# Designing an antibody Fv against an ArsR family regulator

The target is an ArsR family transcriptional regulator from Negativicutes.

Target sequence: MKDLAQIFKALGDETRLEIVKMLRGRQLCVCEIMDAFKLSQPAISHHLKILRQAGVIDDAKEGKWVFYSLNPEAFRLIEAFLTQIRRLDEGEARRRPCSPYQIQQEEEEE

Starting Fv, with each chain numbered sequentially: VH: QVQLVQSGAEVKKPGASVKVSCKASGYTFIFERIHWVRQAPGQGLEWMGYIYPHNDDTKYNEKFRGKATMTSDTSASTAYMELSSLRSDDTAVYYCARTGHGTMVLAYWGQGTTVTVSS VL: DIVMTQSPSTLSASVGDRVTITCKASQDVLKYLAWYQQKPGKAPKLLISDVKNLHSGVPSRFSGSGSGTEFTLTISSLQPDDFATYFCQQDLSYPLTFGQGTKLEIK

Predicted structure:
Amino acid sequence: MKDLAQIFKALGDETRLEIVKMLRGRQLCVCEIMDAFKLSQPAISHHLKILRQAGVIDDAKEGKWVFYSLNPEAFRLIEAFLTQIRRLDEGEARRRPCSPYQIQQEEEEE
Amino acid sequence: QVQLVQSGAEVKKPGASVKVSCKASGYTFIFERIHWVRQAPGQGLEWMGYIYPHNDDTKYNEKFRGKATMTSDTSASTAYMELSSLRSDDTAVYYCARTGHGTMVLAYWGQGTTVTVSS
Amino acid sequence: DIVMTQSPSTLSASVGDRVTITCKASQDVLKYLAWYQQKPGKAPKLLISDVKNLHSGVPSRFSGSGSGTEFTLTISSLQPDDFATYFCQQDLSYPLTFGQGTKLEIK
């Protein structure tokens, strides 16, 4: 599904994974996030934008401050997907291994 | 303490519209989504959608697309839901609700607004 | 949409009884299941989140169990204050969906 792929792309970065871990159970402003990293404010803000656009985090402005928090829907999508993958072969017979080239060749001759 | 206070009961004729308000207090209004839930007489609960007041992002249950419009006024800490082209089967109690922080569970509820559509 | 199905629709019981209400989901909702209590003329009240976590102020006679697609709400010793309608709700994904409700009548 389209939103899930965007979420995985956003999480596919070491800095963004650390930001997500920091936000667990919290609302943080950009300065609090910056204190944890040796990165410039524009670099941190770029990571936050990617996470927000993918729906991984929410932002909210109060006065002059912007606060960030995790969006629970994104993580539920990930969890549901991973659980589904772990259960897909439950109770199903495994296919016998066969050559991809031989299977493709047989279908093409038809 | 988190509190959601809704506007009073409405009686409308078919074809009219109605706008229900939900005034929030006890937390920072823009940080949390406001959800709307419908309950027809003697019926169960139906989730209608939400609004995120910070940026007015909305998500609608497909059943209510085109029927309901959700808006907010952050200066008044108030969310609104407008129902258009009312029909008798729109007669229901309409609740606003807020999730617990970081969850999708409806922890806080308004008292409900009864909308009656009669000819 | 995830369809939530409750049983029974109506349940009659006496004070002191142990009462069990079941909720089935049309697909795996993991642990994302909540229970609500609604008394006539009142808004729903959150009882339980995440299958078994009692919400603040909820009496310990309420408990939840289950996983995946099948869940139960149990009242261990029914009190007169427990007369109400009970709803389950999945909170895995939008649209959020509720069971059709179980009306608990006290004899």

All structures and outcomes described here are computed predictions, and none has been tested in the laboratory.

## Light CDR1 and the heavy-chain loops

Trial 1. What happens when light Y32D replaces a CDR1 tyrosine with aspartate?

Result: Predicted binding is greatly reduced, and the starting design remains the current lead. Light Tyr32 lies against Arg76 and Glu79 on a target helix and hydrogen-bonds to Glu79. With aspartate, the binder cannot be reliably placed on the target. Losing the ring and bringing a negative charge near Glu79 could both contribute.

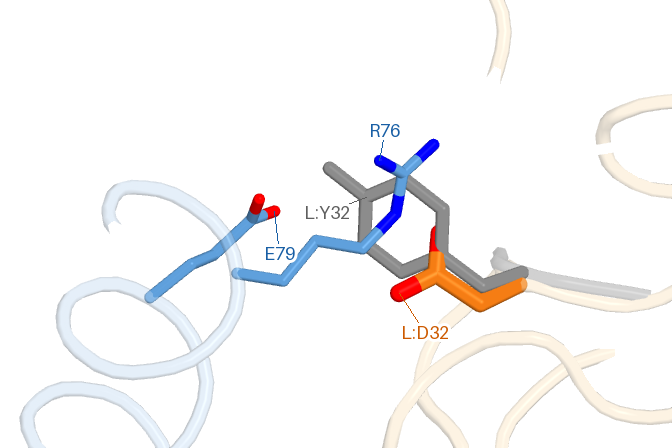
Light Y32D laid onto the earlier design's pose near target Arg76 and Glu79, with the old side chain gray, the new one orange and target residues blue. Throughout, dashed lines are the polar contacts of just the one model drawn; the text goes by what most predictions agree on, which may be fewer bonds.

Trial 2. How does heavy T103S, which removes a methyl group in CDR3, affect the design?

Result: Predicted binding is essentially unchanged, and the mutation is not kept. Threonine and serine both only graze target Pro72 and Arg76, so the methyl group appears to add little.

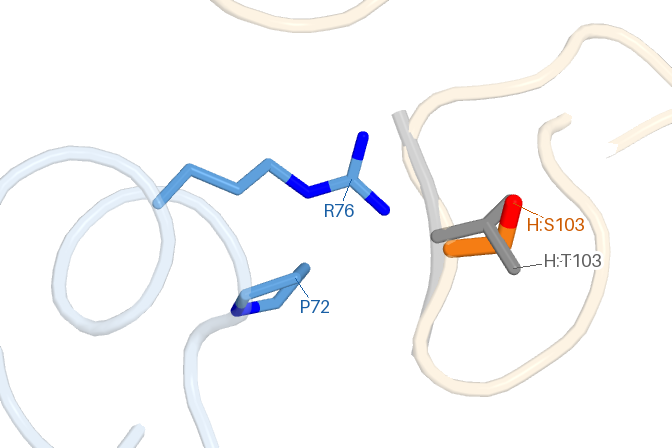
Heavy T103S beside target Pro72 and Arg76.

Trial 3. What follows from heavy Y50H, an exchange of rings in CDR2?

Result: The variant ranks about level with the current lead, which stays in place. Neither tyrosine nor histidine makes a lasting contact with the target, which may be why the exchange is tolerated.

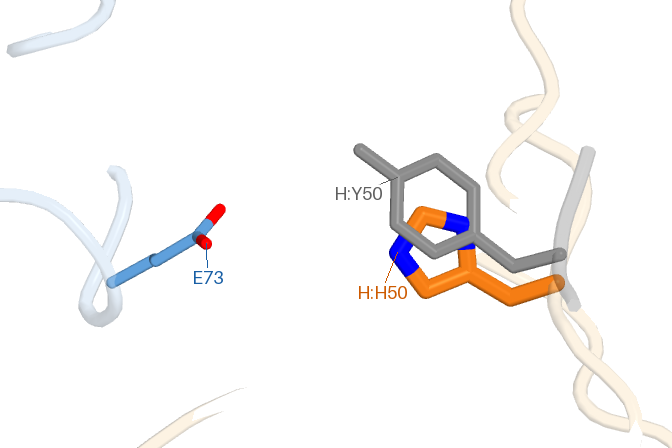
Heavy Y50H, shown with target Glu73.

Trial 4. How does the design fare with phenylalanine for histidine in CDR3, heavy H101F?

Result: It is predicted to bind better and becomes the current lead. Heavy His101 rests against target Gln27, while phenylalanine extends that contact along the target loop to Gly25 and Arg26 and also reaches Ser69. The larger, nonpolar ring probably covers this surface more fully and is easier to take out of water.

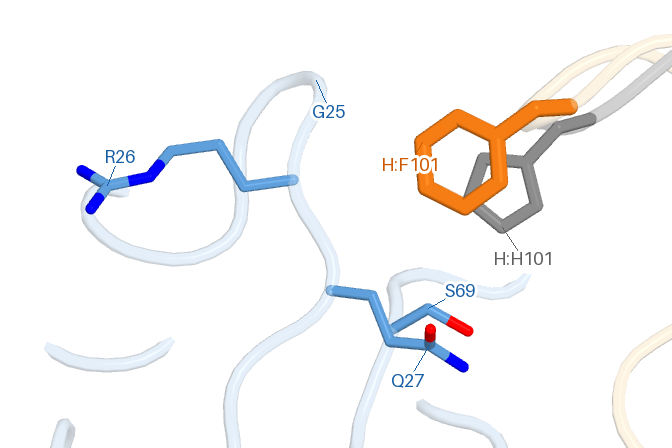
Heavy H101F with target Gly25, Arg26, Gln27 and Ser69.

## Light CDR2 and CDR3

Trial 5. What is the effect of light V51A, which shortens a CDR2 side chain?

Result: There is no clear change in predicted binding, so valine stays. Neither residue engages the target steadily, and the trimming seems to leave the interface alone.

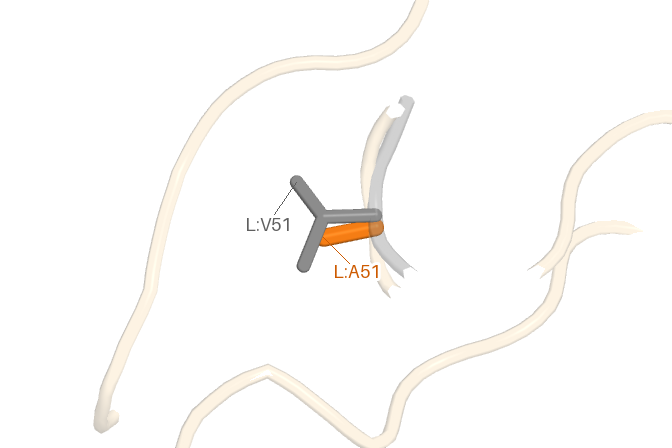
Light V51A, with no target residue near enough to be drawn.

Trial 6. Where does light D91H, histidine for aspartate in CDR3, rank?

Result: It ranks far lower than the current lead. Light Asp91 holds target Arg76 through a salt bridge and a backbone hydrogen bond, whereas the variant has no well-defined binding arrangement. Histidine is bulkier and mostly uncharged at neutral pH, so it is unlikely to replace a carboxylate as the arginine's partner.

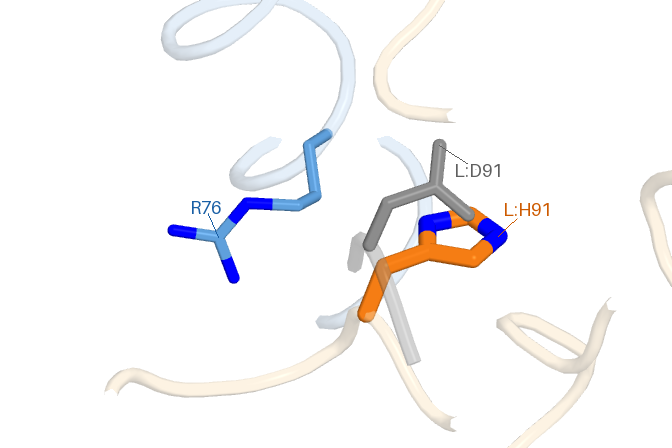
Light D91H beside target Arg76.

## Heavy CDR1 and CDR2

Trial 7. What does heavy T28D do by adding a negative charge to CDR1?

Result: The variant is expected to be a weaker binder and is set aside. Heavy Thr28 only brushes target Glu62, but aspartate puts a like charge close to it, and heavy Phe31 loses its own contact with that glutamate. Repulsion is the likely cause, suggesting that charge matters even at the rim of an interface.

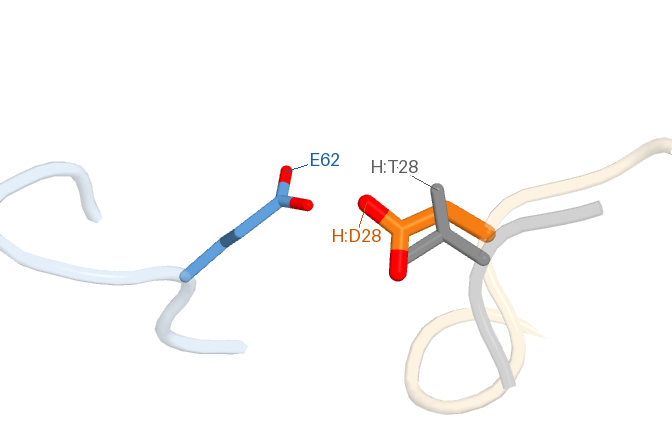
Heavy T28D beside target Glu62.

Trial 8. What comes of heavy H54G, which removes a CDR2 side chain altogether?

Result: Predicted binding is improved, and the current lead now carries heavy H54G/H101F. Heavy His54 lies along target Asp59, Ala60 and Lys61 and hydrogen-bonds to the Lys61 backbone. Glycine gives up the packing but bonds to Lys61 backbone to backbone.

The neighbors adjust too. Heavy Asn55 gains hydrogen bonds to the side chain and backbone of target Asp59, while heavy Tyr52 trades its bond to that backbone for packing against Ala60. Heavy Phe31 loses contact with target Glu62, and heavy Phe101 with target Ser69. Glycine's small size and flexibility may let the loop fit the target strand well enough to outweigh these losses.

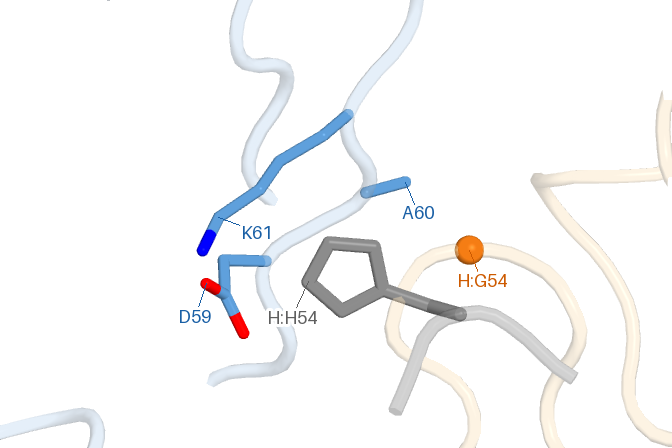
Heavy H54G with target Asp59, Ala60 and Lys61.

## Light CDR3 and heavy CDR1

Trial 9. How does light Y94W, a larger aromatic ring in CDR3, compare with the current lead?

Result: It is predicted to bind far worse. Light Tyr94 sits against target Glu73, and with tryptophan no dependable complex emerges. The double ring may not fit the space, although there are no reliable new contacts to confirm this.

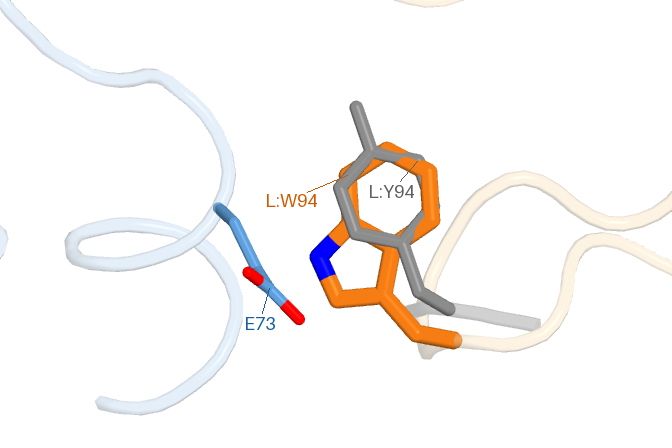
Light Y94W laid onto the earlier design's pose beside target Glu73.

Trial 10. What happens when light S93K puts lysine at the neighboring CDR3 position?

Result: This design ranks much lower. Neither serine nor lysine holds a steady contact with the target, yet the binder shifts and heavy Phe101 comes away from target Arg26 and Gln27. That loss may account for the drop, but the contacts do not explain why lysine causes the shift.

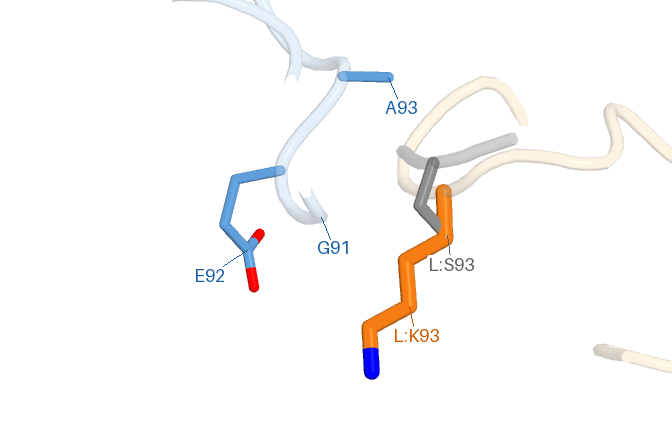
Light S93K, with the old binder laid onto the new pose and target Gly91, Glu92 and Ala93 drawn.

Trial 11. How does the design respond to heavy R33G, glycine for arginine in CDR1?

Result: Predicted binding is sharply reduced. Heavy Arg33 forms a salt bridge with Asp58 on the target strand, and without it the binder's position becomes uncertain. The charge pair looks like an anchor, though glycine might also loosen the loop.

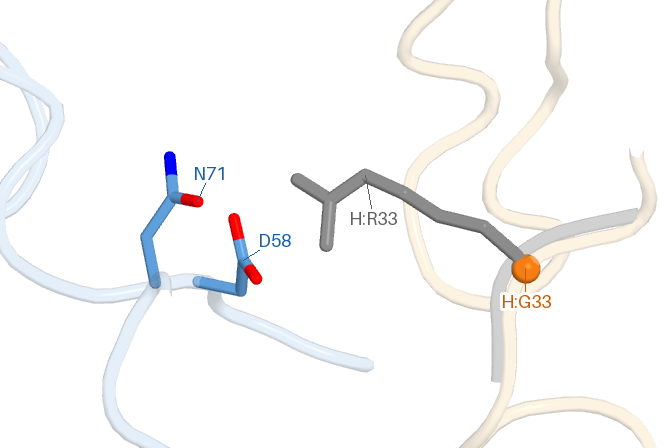
Heavy R33G laid onto the earlier design's pose with target Asp58 and Asn71.

Trial 12. What is the outcome of light L92E, glutamate for leucine in CDR3?

Result: A much weaker binder is expected. Light Leu92 nestles against target Arg76 and Ala80, while the variant finds no convincing placement. Although a nearby arginine might seem to invite an acid, this spot probably needs nonpolar contact with the alanine and the arginine's hydrocarbon stem.

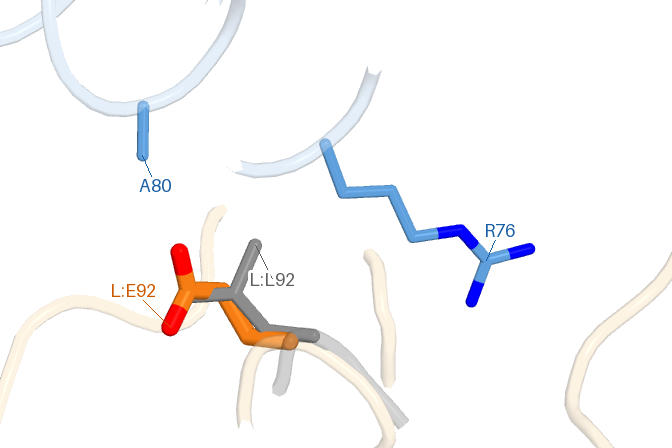
Light L92E laid onto the earlier design's pose near target Arg76 and Ala80.

## Side chains facing the target's helix and strand

Trial 13. What does heavy M104W, tryptophan for methionine in CDR3, do?

Result: The variant is predicted to bind much worse. Heavy Met104 fits against target Pro72, Glu73 and Arg76, and tryptophan keeps only Pro72 and Arg76. On the light chain, Leu30 gains contact with target Gln84, Tyr32 with target Ala80, and Lys31 forms a salt bridge with target Glu79. However, heavy Phe101 loses the target loop from Gly25 to Gln27. The rigid ring plausibly tips the binder toward the helix, at a cost the new contacts do not repay.

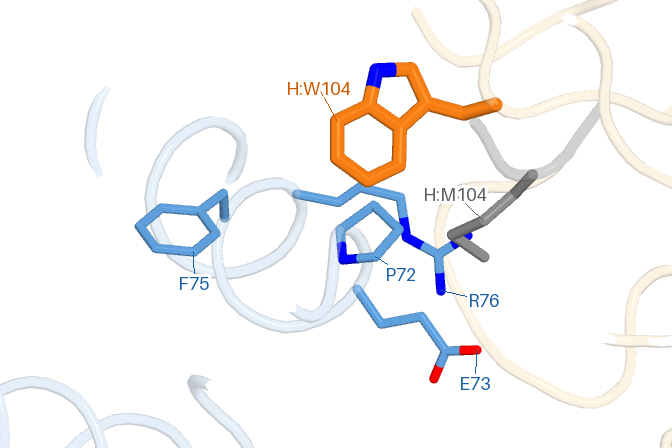
Heavy M104W with target Pro72, Glu73, Phe75 and Arg76.

Trial 14. Where does light Y32W, tryptophan for tyrosine in CDR1, rank?

Result: It ranks far lower than the current lead. As with aspartate here, no trustworthy arrangement replaces the one in which tyrosine meets target Arg76 and Glu79. Since an aromatic ring alone does not suffice, both trials suggest a need for tyrosine's particular shape and its hydrogen bond to Glu79.

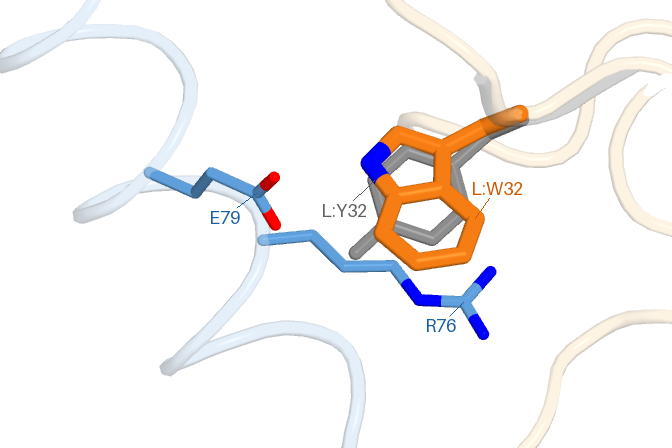
Light Y32W laid onto the earlier design's pose near target Arg76 and Glu79.

Trial 15. How does heavy Y52K, lysine for tyrosine in CDR2, affect the design?

Result: Predicted binding is reduced, and tyrosine is retained. Heavy Tyr52 presses against target Asp58 and Ala60, whereas lysine only skims Asp58 and Asp59 and forms no salt bridge. Light Tyr94 gains a backbone hydrogen bond to target Glu73, but this apparently does not make up for the lost ring packing.

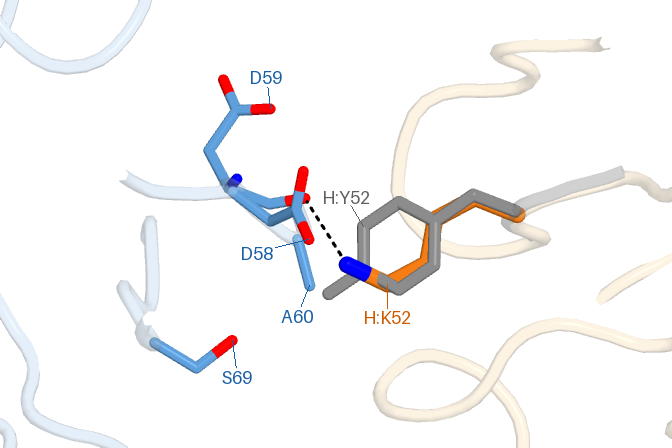
Heavy Y52K with target Asp58, Asp59, Ala60 and Ser69.

## The whole interface

The best design overall carries heavy H54G/H101F with the light chain unchanged, and it is predicted to bind far better than the starting Fv.

Final sequence: VH: QVQLVQSGAEVKKPGASVKVSCKASGYTFIFERIHWVRQAPGQGLEWMGYIYPGNDDTKYNEKFRGKATMTSDTSASTAYMELSSLRSDDTAVYYCARTGFGTMVLAYWGQGTTVTVSS VL: DIVMTQSPSTLSASVGDRVTITCKASQDVLKYLAWYQQKPGKAPKLLISDVKNLHSGVPSRFSGSGSGTEFTLTISSLQPDDFATYFCQQDLSYPLTFGQGTKLEIK

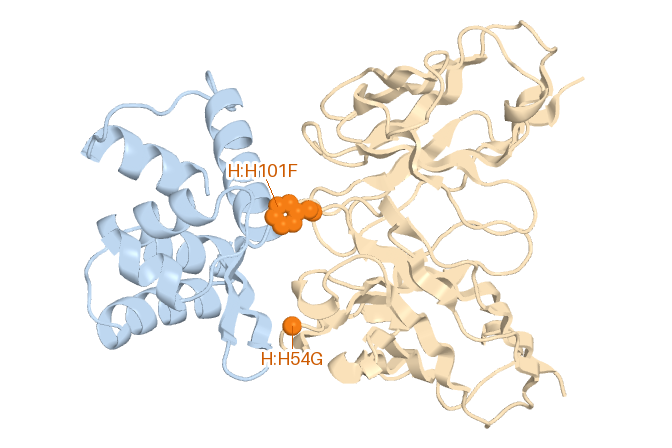
The final complex, with the target pale blue, the binder pale orange and the heavy H54G/H101F changes as orange spheres.

Along the target strand from Asp58 to Glu62, the predictions favor a positive partner for Asp58 at heavy Arg33, a packing ring at heavy Tyr52, and a small heavy Gly54 beside a hydrogen-bonding Asn55. Heavy Ile30 and Phe31 add nonpolar contacts, though no trial varies them. The target loop from Gly25 to Gln27 suits the nonpolar ring of heavy Phe101.

On the target helix, the predictions favor an acid at light Asp91 for Arg76, a hydrogen-bonding ring at light Tyr32 for Glu79, nonpolar side chains at light Leu92 and heavy Met104, and tyrosine at light position 94. Light Leu30 adds packing and light Asp28 pairs with target Arg87, both untested by mutation.

They disfavor breaking the salt bridges to target Asp58 or Arg76, putting tryptophan at light 32, light 94 or heavy 104, placing acids at heavy 28, light 32 or light 92, and introducing lysine at light 93 or heavy 52. The favored binder keeps its charge pairs and helix contacts while fitting its heavy-chain loops to the target's strand and nearby loop.